Student: The target is a sulfurtransferase TusA family protein from Myxococcota: MAAHELDCKGLNCPMPIVRLSQAMRRLTAGEVIVIEADDPAFRADLEAWVRRFGHVIETFDAVTDRIVRATVKKS

The starting nanobody is: QVQLVESGGGLVQAGGSLRLSCAASGSISDYDMEGWYRQAPGKQRELVAAIVPGIGPHYADSVKGRFTLSRDNAKNTVYLQMNSLKPEDTAVYYCNVYDDGQYWGQGTQVTVSS

The predicted pose of the binder on its target:
């Protein structure tokens, strides 16, 4: 089970990434966090953000037509 | 502790321009977002523009192409250049920073007359 979770449903770009960035302050390398979001830009923002900072998207799942759940590993 | 001080608000005619400044009194070397929100009477506070490290600046759809966000790192100051102002832009504009916490300025009034 994931030790860290963020619920960013209802938040619009760029706030899901801002919340994730804040949460990353409390993680160490190798730890994972699960984030749910429903903003249409979230996938593109997440891909750019993790590429820029060297983190890894381990999974990316459609929970519903609008809600996605991503597992992100801190490098 | 970080204190945020906005300036540059005022009364301007439609079509005009204003430049808002947000100066930080402390060091903000490791932020998650710096930006501007606004709140018009009877409406909820809304994000106008933000700098997010790693993914660059974002603008609300209502201001894209008219507002430009920039930062002067030497002065620890964020600017919002507001061009082609409309009466709908009338609001109190708040500077905002997220890091481990969240900080707000006290707001600066922008009034755009028709």
């Amino acid at each position: 089970m994931a030790a860290h979770e963020l619920d960013c449903k209802g938040l619009n770009c760029p706030m899901p990434i801002v919340r994730l960035s804040q949460a990353m302050r409390r993680l160490t390398a190798g730890e994972v966090i699960v984030i749910e979001a429903d903003d249409p830009a979230f996938r593109a923002d997440l891909e750019a953000w993790v590429r820029r900072f060297g983190h890894v998207i381990e999974t990316f799942d459609a929970v519903t037509d609008r809600i996605v759940r991503a597992t992100v590993k801190k490098s | 502790q970080v204190q945020l001080v906005e300036s540059g608000g005022g009364l301007v005619q439609a079509g005009g321009s204003l430049r808002l400044s947000c100066a930080a009194s402390g060091s903000i070397s490791d932020y998650d977002m710096e930006g501007w929100y606004r709140q018009a009477p009877g409406k909820q506070r809304e994000l106008v523009a933000a700098i997010v490290p790693g993914i660059g600046p974002h603008y609300a759809d209502s201001v894209k192409g008219r507002f430009t966000l920039s930062r002067d790192n030497a002065k620890n100051t964020v600017y919002l250049q507001m061009n082609s102002l409309k009466p709908e832009d009338t609001a109190v504009y708040y500077c905002n920073v997220y890091d481990d916490g969240q900080y707000w300025g006290q707001g600066t009034q922008v009034t755009v007359s028709s």

Tutor: The structures are computed rather than measured, and each change in binding reflects how a prediction model rates that variant's interface.

Student: Numbering straight along each chain, what does Y31->G in the nanobody's CDR1 do?

Tutor: Computed binding goes down sharply. Y31 only grazes the target's R25, yet with glycine the model cannot place the nanobody reliably. So faint a contact doesn't explain the loss. Perhaps the ring helps shape the loop, which glycine would leave more flexible.

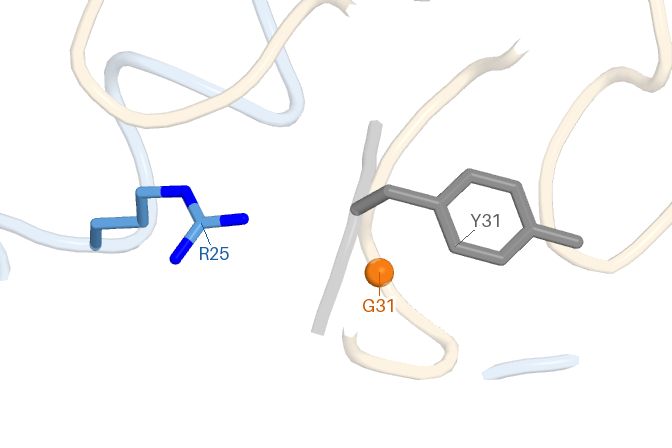
Y31->G laid onto the template's pose near target R25, with the old side chain in gray, the new residue in orange and target residues in blue. These views use one predicted model apiece and draw its polar contacts as dashes; only those that persist from model to model count as bonds in the text.

Student: What about Y31->D at the same position?

Tutor: This design is less likely to bind, by the model. D31 packs against the target's R25 and forms a salt bridge with it, and a few contacts appear elsewhere. But the binder's D30 loses its backbone hydrogen bond to R25, and its D32 loses both packing and a hydrogen bond with target S21. The new charge pair seems to come at its neighbors' expense, so the starting design remains the template.

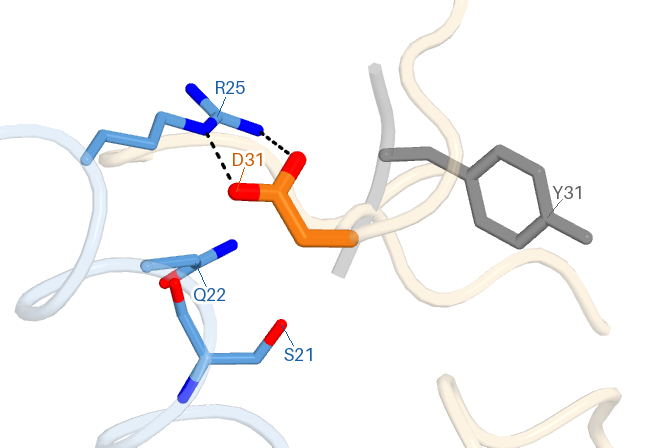
Y31->D with target S21, Q22 and R25, the old binder laid onto the new pose.

Student: And D30->V, one residue earlier?

Tutor: Computed binding stays about level. Valine gives up the salt bridge with target R25 but keeps the backbone hydrogen bond, while the binder's M33 slips off target M15. The charge at position 30 appears dispensable. With no gain, the template stays.

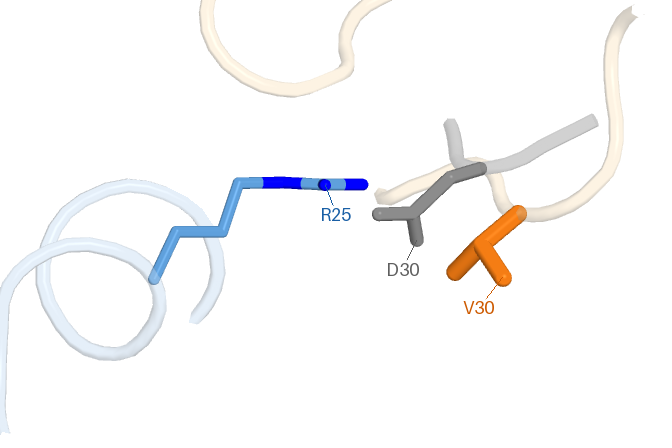
D30->V beside target R25.

Student: Moving to CDR2, how does P53->S fare?

Tutor: By the model, it is much less likely to bind. The binder's P53 lightly brushes W49 and F53 on a target helix, and the serine version has no dependable pose. Proline restricts the backbone, so it may hold this loop in a shape that fits.

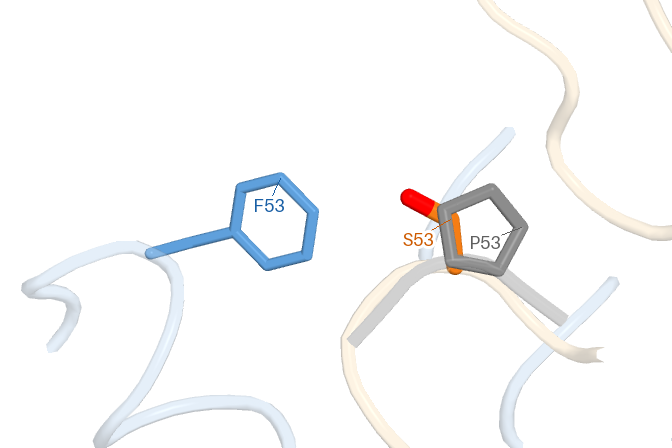
P53->S beside target F53.

Student: What if it is P53->D instead?

Tutor: Computed binding again goes far down, with no trustworthy placement. Aspartate removes proline's constraint and brings a charge toward the target's aromatic W49 and F53. Since neutral serine also fares badly, losing the proline may be explanation enough.

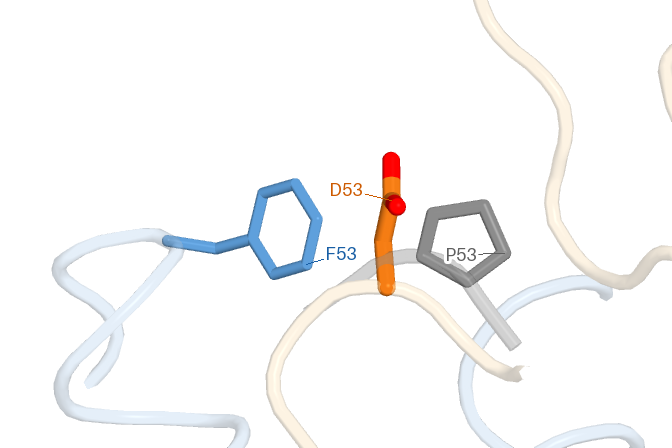
P53->D beside target F53.

Student: What happens with D32->W and P53->A together?

Tutor: The pair brings a large fall in computed binding, and the model finds no settled complex. In the template, the binder's D32 hydrogen-bonds to target S21, packs against S21 and Q22, and forms a salt bridge with R25. Tryptophan is bulky and cannot supply that charge. But the proline is gone too, so the blame can't be assigned.

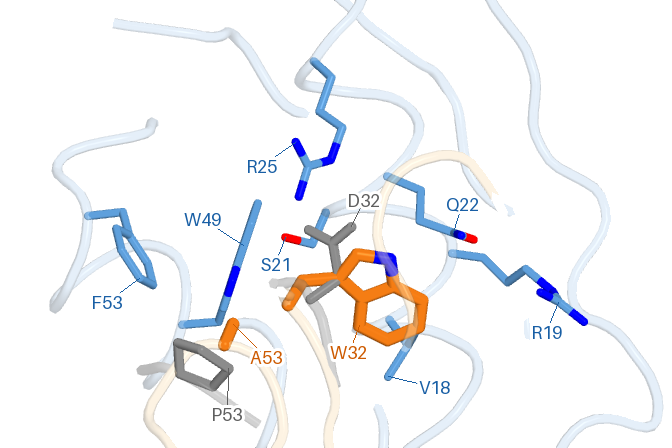
D32->W and P53->A laid onto the template's pose, with target V18, R19, S21, Q22, R25, W49 and F53.

Student: What does A50->P do, at the start of CDR2?

Tutor: It makes the nanobody far less likely to bind, by the model. A50 has only a glancing contact with target P14, and the proline variant has no reliable pose. This position usually lies in a beta strand, which proline could distort because it lacks a backbone hydrogen to donate.

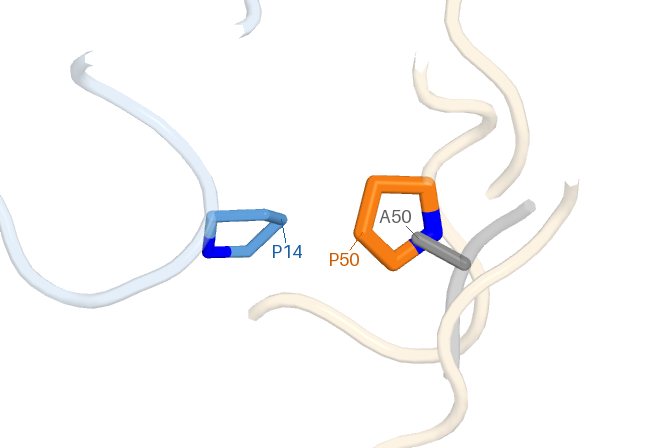
A50->P near target P14.

Student: How about D30->S in CDR1 with Q102->D in CDR3?

Tutor: Computed binding goes down. S30 merely skims target R25, without the salt bridge or the backbone hydrogen bond. The binder's M33 and Y98 also leave target M15, and its D100 loses a salt bridge with target R26. Position 102 makes no steady contact either way. Valine at 30 was tolerated, so the missing charge alone is an unlikely cause, but these two mutations can't be separated.

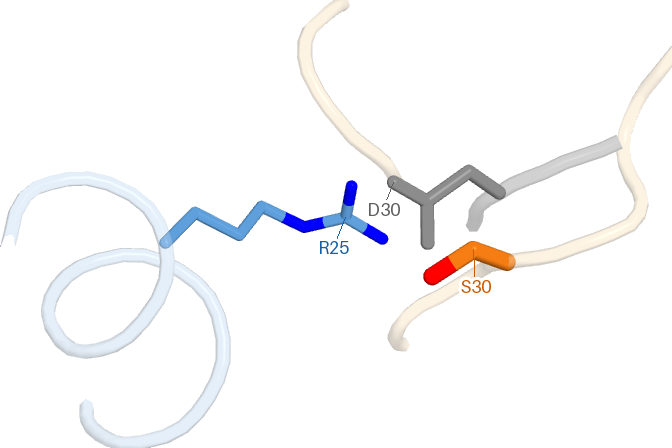
D30->S beside target R25.

Student: And D99->A, in CDR3?

Tutor: This one is more likely to bind, by the model, and becomes the template. D99 made a backbone hydrogen bond to target Q22, and A99 makes one to R25 instead. Meanwhile the binder's M33 loses target M15, and its D100 loses the salt bridge with R26. Those contacts don't account for the gain, though they suggest the acidic side chain at 99 isn't needed.

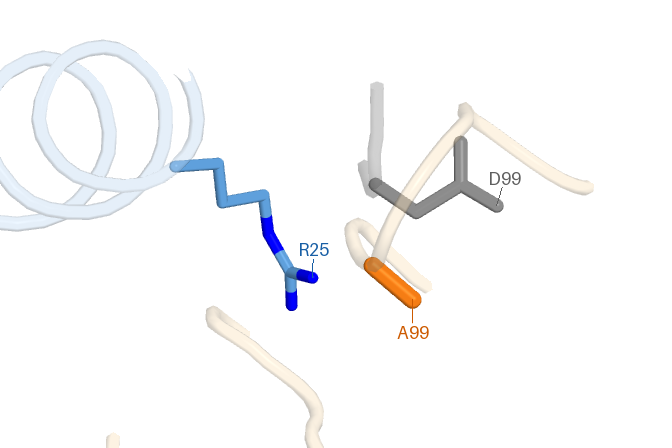
D99->A near target R25.

Student: What comes of adding Y31->F and I55->L to that?

Tutor: Computed binding goes up, and both mutations carry forward. F31 keeps the aromatic ring and grazes target R25 as tyrosine did. In CDR2, I55 packed only against target D45 in the alanine-bearing template, whereas L55 reaches I17, D45 and W49. The binder's M33 also returns to target M15. Leucine plausibly suits this largely hydrophobic patch, but neither mutation is tested alone.

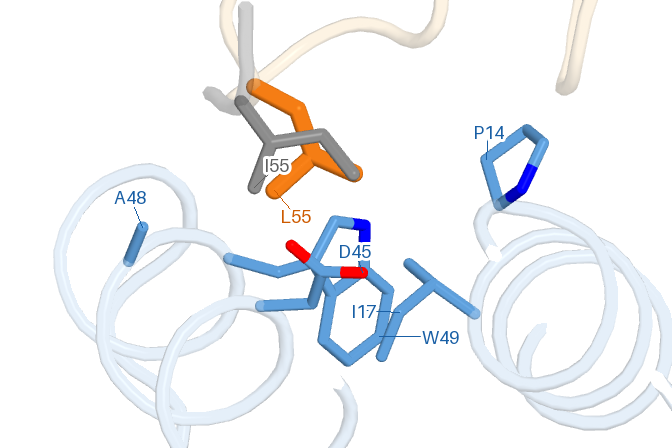
I55->L with target P14, I17, D45, A48 and W49.

Student: Then what about L55->E?

Tutor: Computed binding drops steeply, and the model can no longer dock the nanobody with confidence. Glutamate would put a negative charge where leucine lies against the target's nonpolar I17 and W49, right beside its acidic D45. Both burial and repulsion would probably count against it.

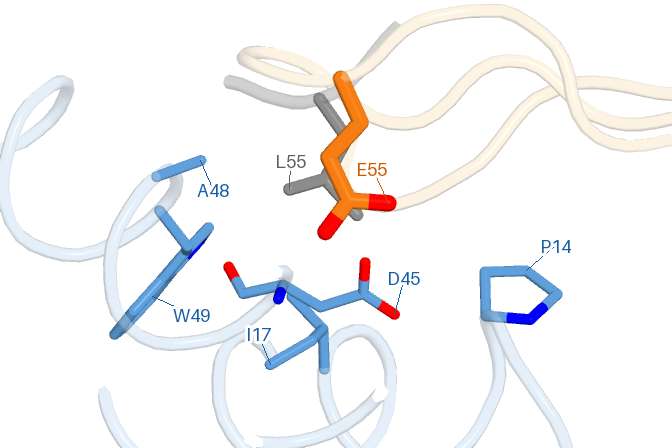
L55->E with target P14, I17, D45, A48 and W49.

Student: How does Y98->E do, in CDR3?

Tutor: The design is about as likely to bind as the template, by the model. Y98 packs against target M15, V18 and Q22. Glutamate keeps the V18 contact, loses M15 and hydrogen-bonds to Q22. The polar bond may offset the lost packing. The template keeps its tyrosine.

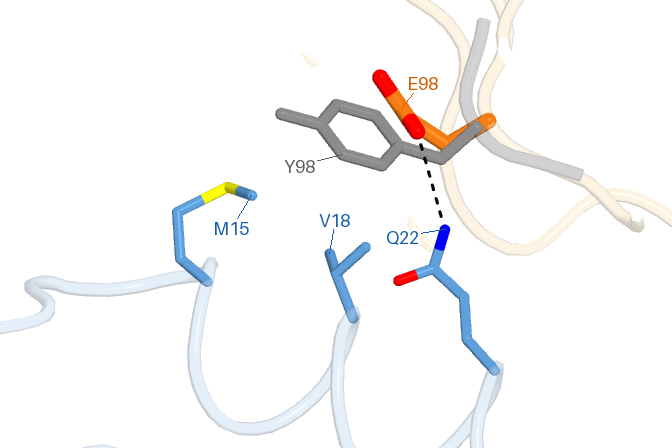
Y98->E with target M15, V18 and Q22.

Student: Back in CDR2, what does G54->L give?

Tutor: A large decrease in computed binding. G54 sits just within reach of the target's A48, W49, R52 and F53. Leucine does pack against R52 and F53, but the binder's P53 loses its own contact with target F53, its framework L47 leaves target P14, and its M33 leaves M15. The added bulk may push the surfaces apart, or the turn may need glycine's backbone freedom.

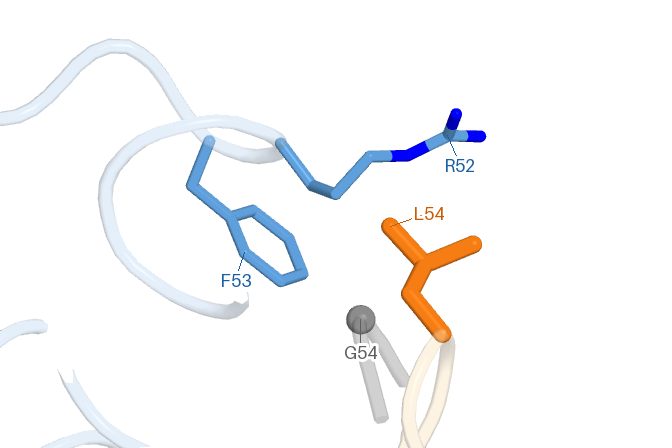
G54->L with target R52 and F53.

Student: And G54->Q combined with L55->Y?

Tutor: They leave it much less likely to bind, by the model, with no credible pose. Glutamine fills the glycine's tight spot, while tyrosine puts a larger ring where leucine met target I17, D45 and W49. Replacing the glycine might suffice to explain this, so it says little about tyrosine alone.

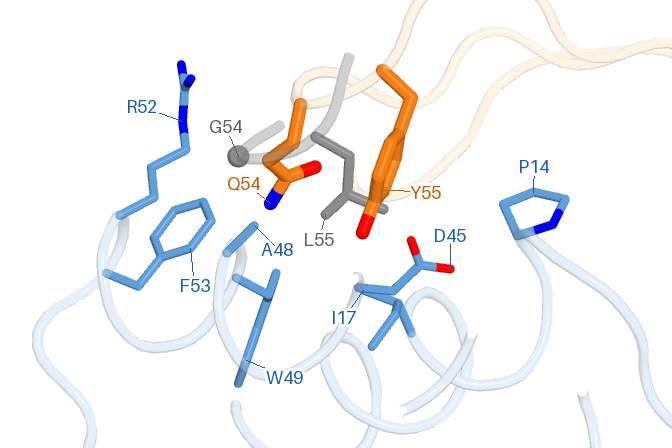
G54->Q and L55->Y with target P14, I17, D45, A48, W49, R52 and F53.

Student: What is the result of P53->V?

Tutor: Computed binding goes down a long way. Valine packs against target F53, as proline does in this template, and adds a backbone hydrogen bond to target W49. The binder's V52 gains target V18, while its Y98 loses packing on Q22. The contacts hardly explain so large a fall. Taken with serine and aspartate, it suggests proline's backbone shape matters more than a nonpolar surface.

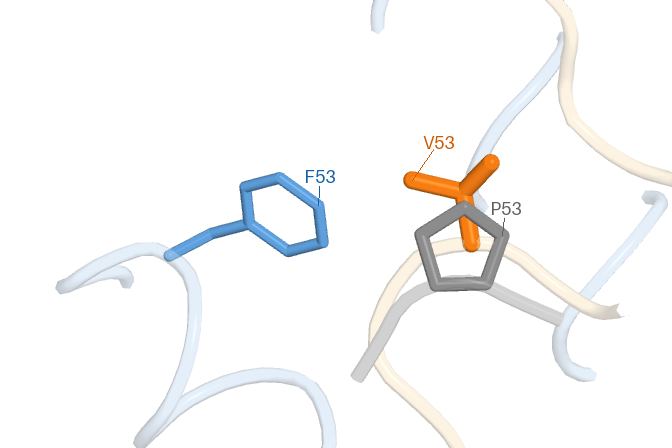
P53->V beside target F53.

Student: What about V52->S with H58->Y, both in CDR2?

Tutor: By the model, that combination is less likely to bind. The binder's V52 packed against target P14, but serine only brushes P14 and V18. Y58 rests on target C13 and P14 just as histidine did, and the binder's M33 loses M15. Weaker nonpolar packing at 52 is a reasonable suspect, though it isn't isolated.

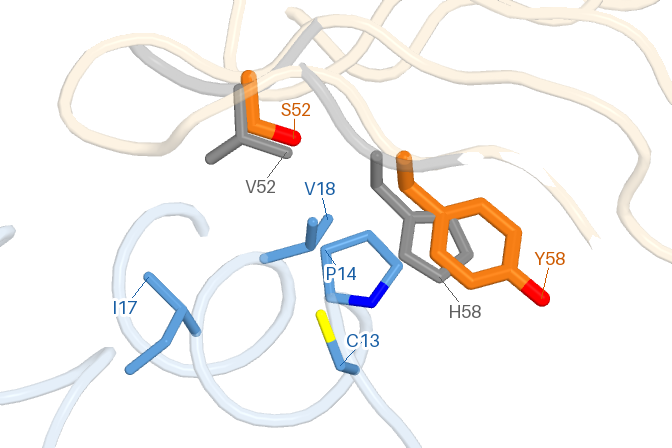
V52->S and H58->Y with target C13, P14, I17 and V18.

Student: And D32->W paired with H58->S?

Tutor: Computed binding falls heavily, and the pose becomes uncertain. The design removes both the aspartate that engages target S21, Q22 and R25 and the ring that covers target C13 and P14. Both designs containing W32 fare badly, but each has a second mutation that could be responsible.

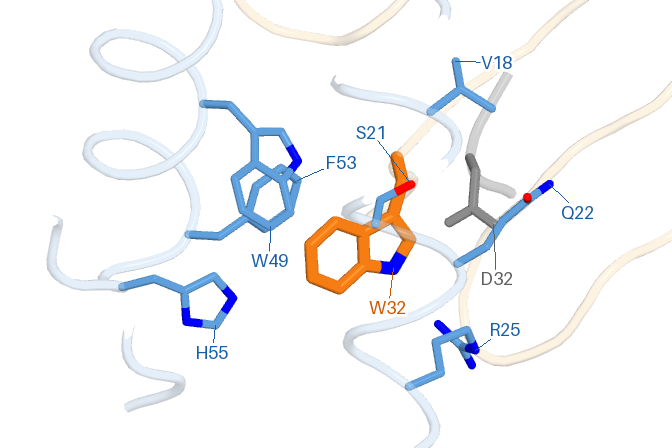
D32->W with target V18, S21, Q22, R25, W49, F53 and H55.

Student: What do E34->V in CDR1 and H58->W do?

Tutor: Computed binding goes up, making this the template. W58 keeps histidine's packing on target C13 and P14 and adds a hydrogen bond to the C13 backbone, while the binder's V52 gains contact with target V18. Tryptophan offers a broad ring and a hydrogen donor, which may suit this target loop. Position 34 makes no steady contact before or after, but it could act indirectly, so the credit stays with the pair.

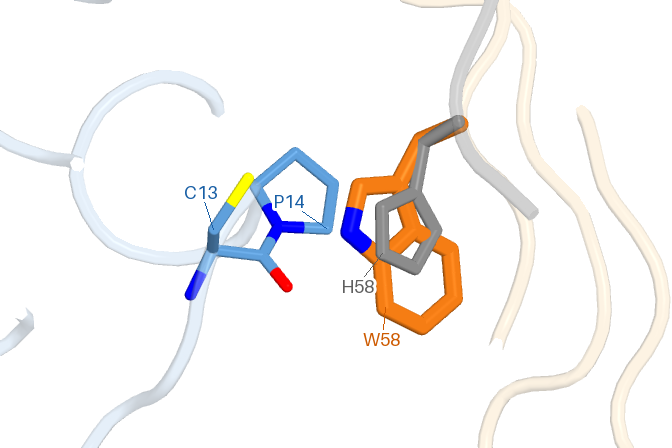
H58->W with target C13 and P14.

Student: Which design is best overall?

Tutor: That last one, which carries Y31->F, E34->V, I55->L, H58->W and D99->A. By the model, it is far more likely to bind than the starting nanobody, and its interface is predicted with confidence. Its sequence is: QVQLVESGGGLVQAGGSLRLSCAASGSISDFDMVGWYRQAPGKQRELVAAIVPGLGPWYADSVKGRFTLSRDNAKNTVYLQMNSLKPEDTAVYYCNVYADGQYWGQGTQVTVSS

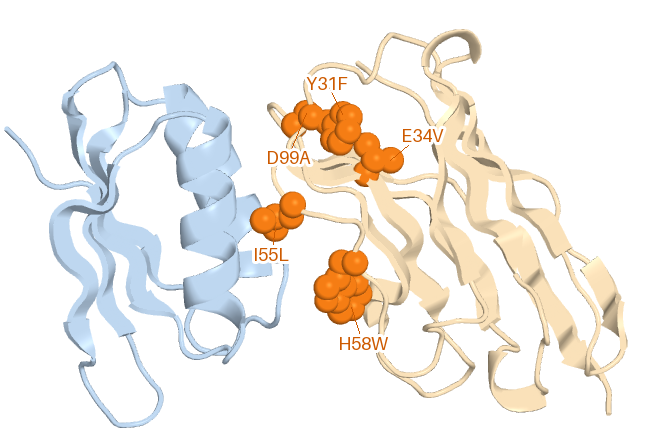
The whole final complex, with the target in pale blue, the binder in pale orange and the side chains that differ from the start as orange spheres.

Student: So what does this target want from a binder?

Tutor: The predictions favor nonpolar cover for the target's C13, P14, M15 and V18, supplied by the binder's M33, L47, V52, W58 and Y98, with W58 also hydrogen-bonding to the target backbone. Against the target's I17, D45 and W49, they favor a hydrophobic residue such as leucine at binder position 55, preceded by proline at 53 and glycine at 54.

On the polar side, the favored design keeps the binder's D32 against target S21, Q22 and R25, an aromatic ring at 31 and alanine at 99. Positions 30 and 99 make backbone hydrogen bonds and don't appear to need a charge, and 98 tolerates glutamate.

The predictions argue against replacing the binder's P53 or G54, and against proline at 50, glycine or aspartate at 31, and glutamate at 55. Tryptophan at 32 and serine at 52 or 58 are suspect, though seen only in pairs. A new contact is expected to help binding only if the loop shapes and neighboring contacts survive it.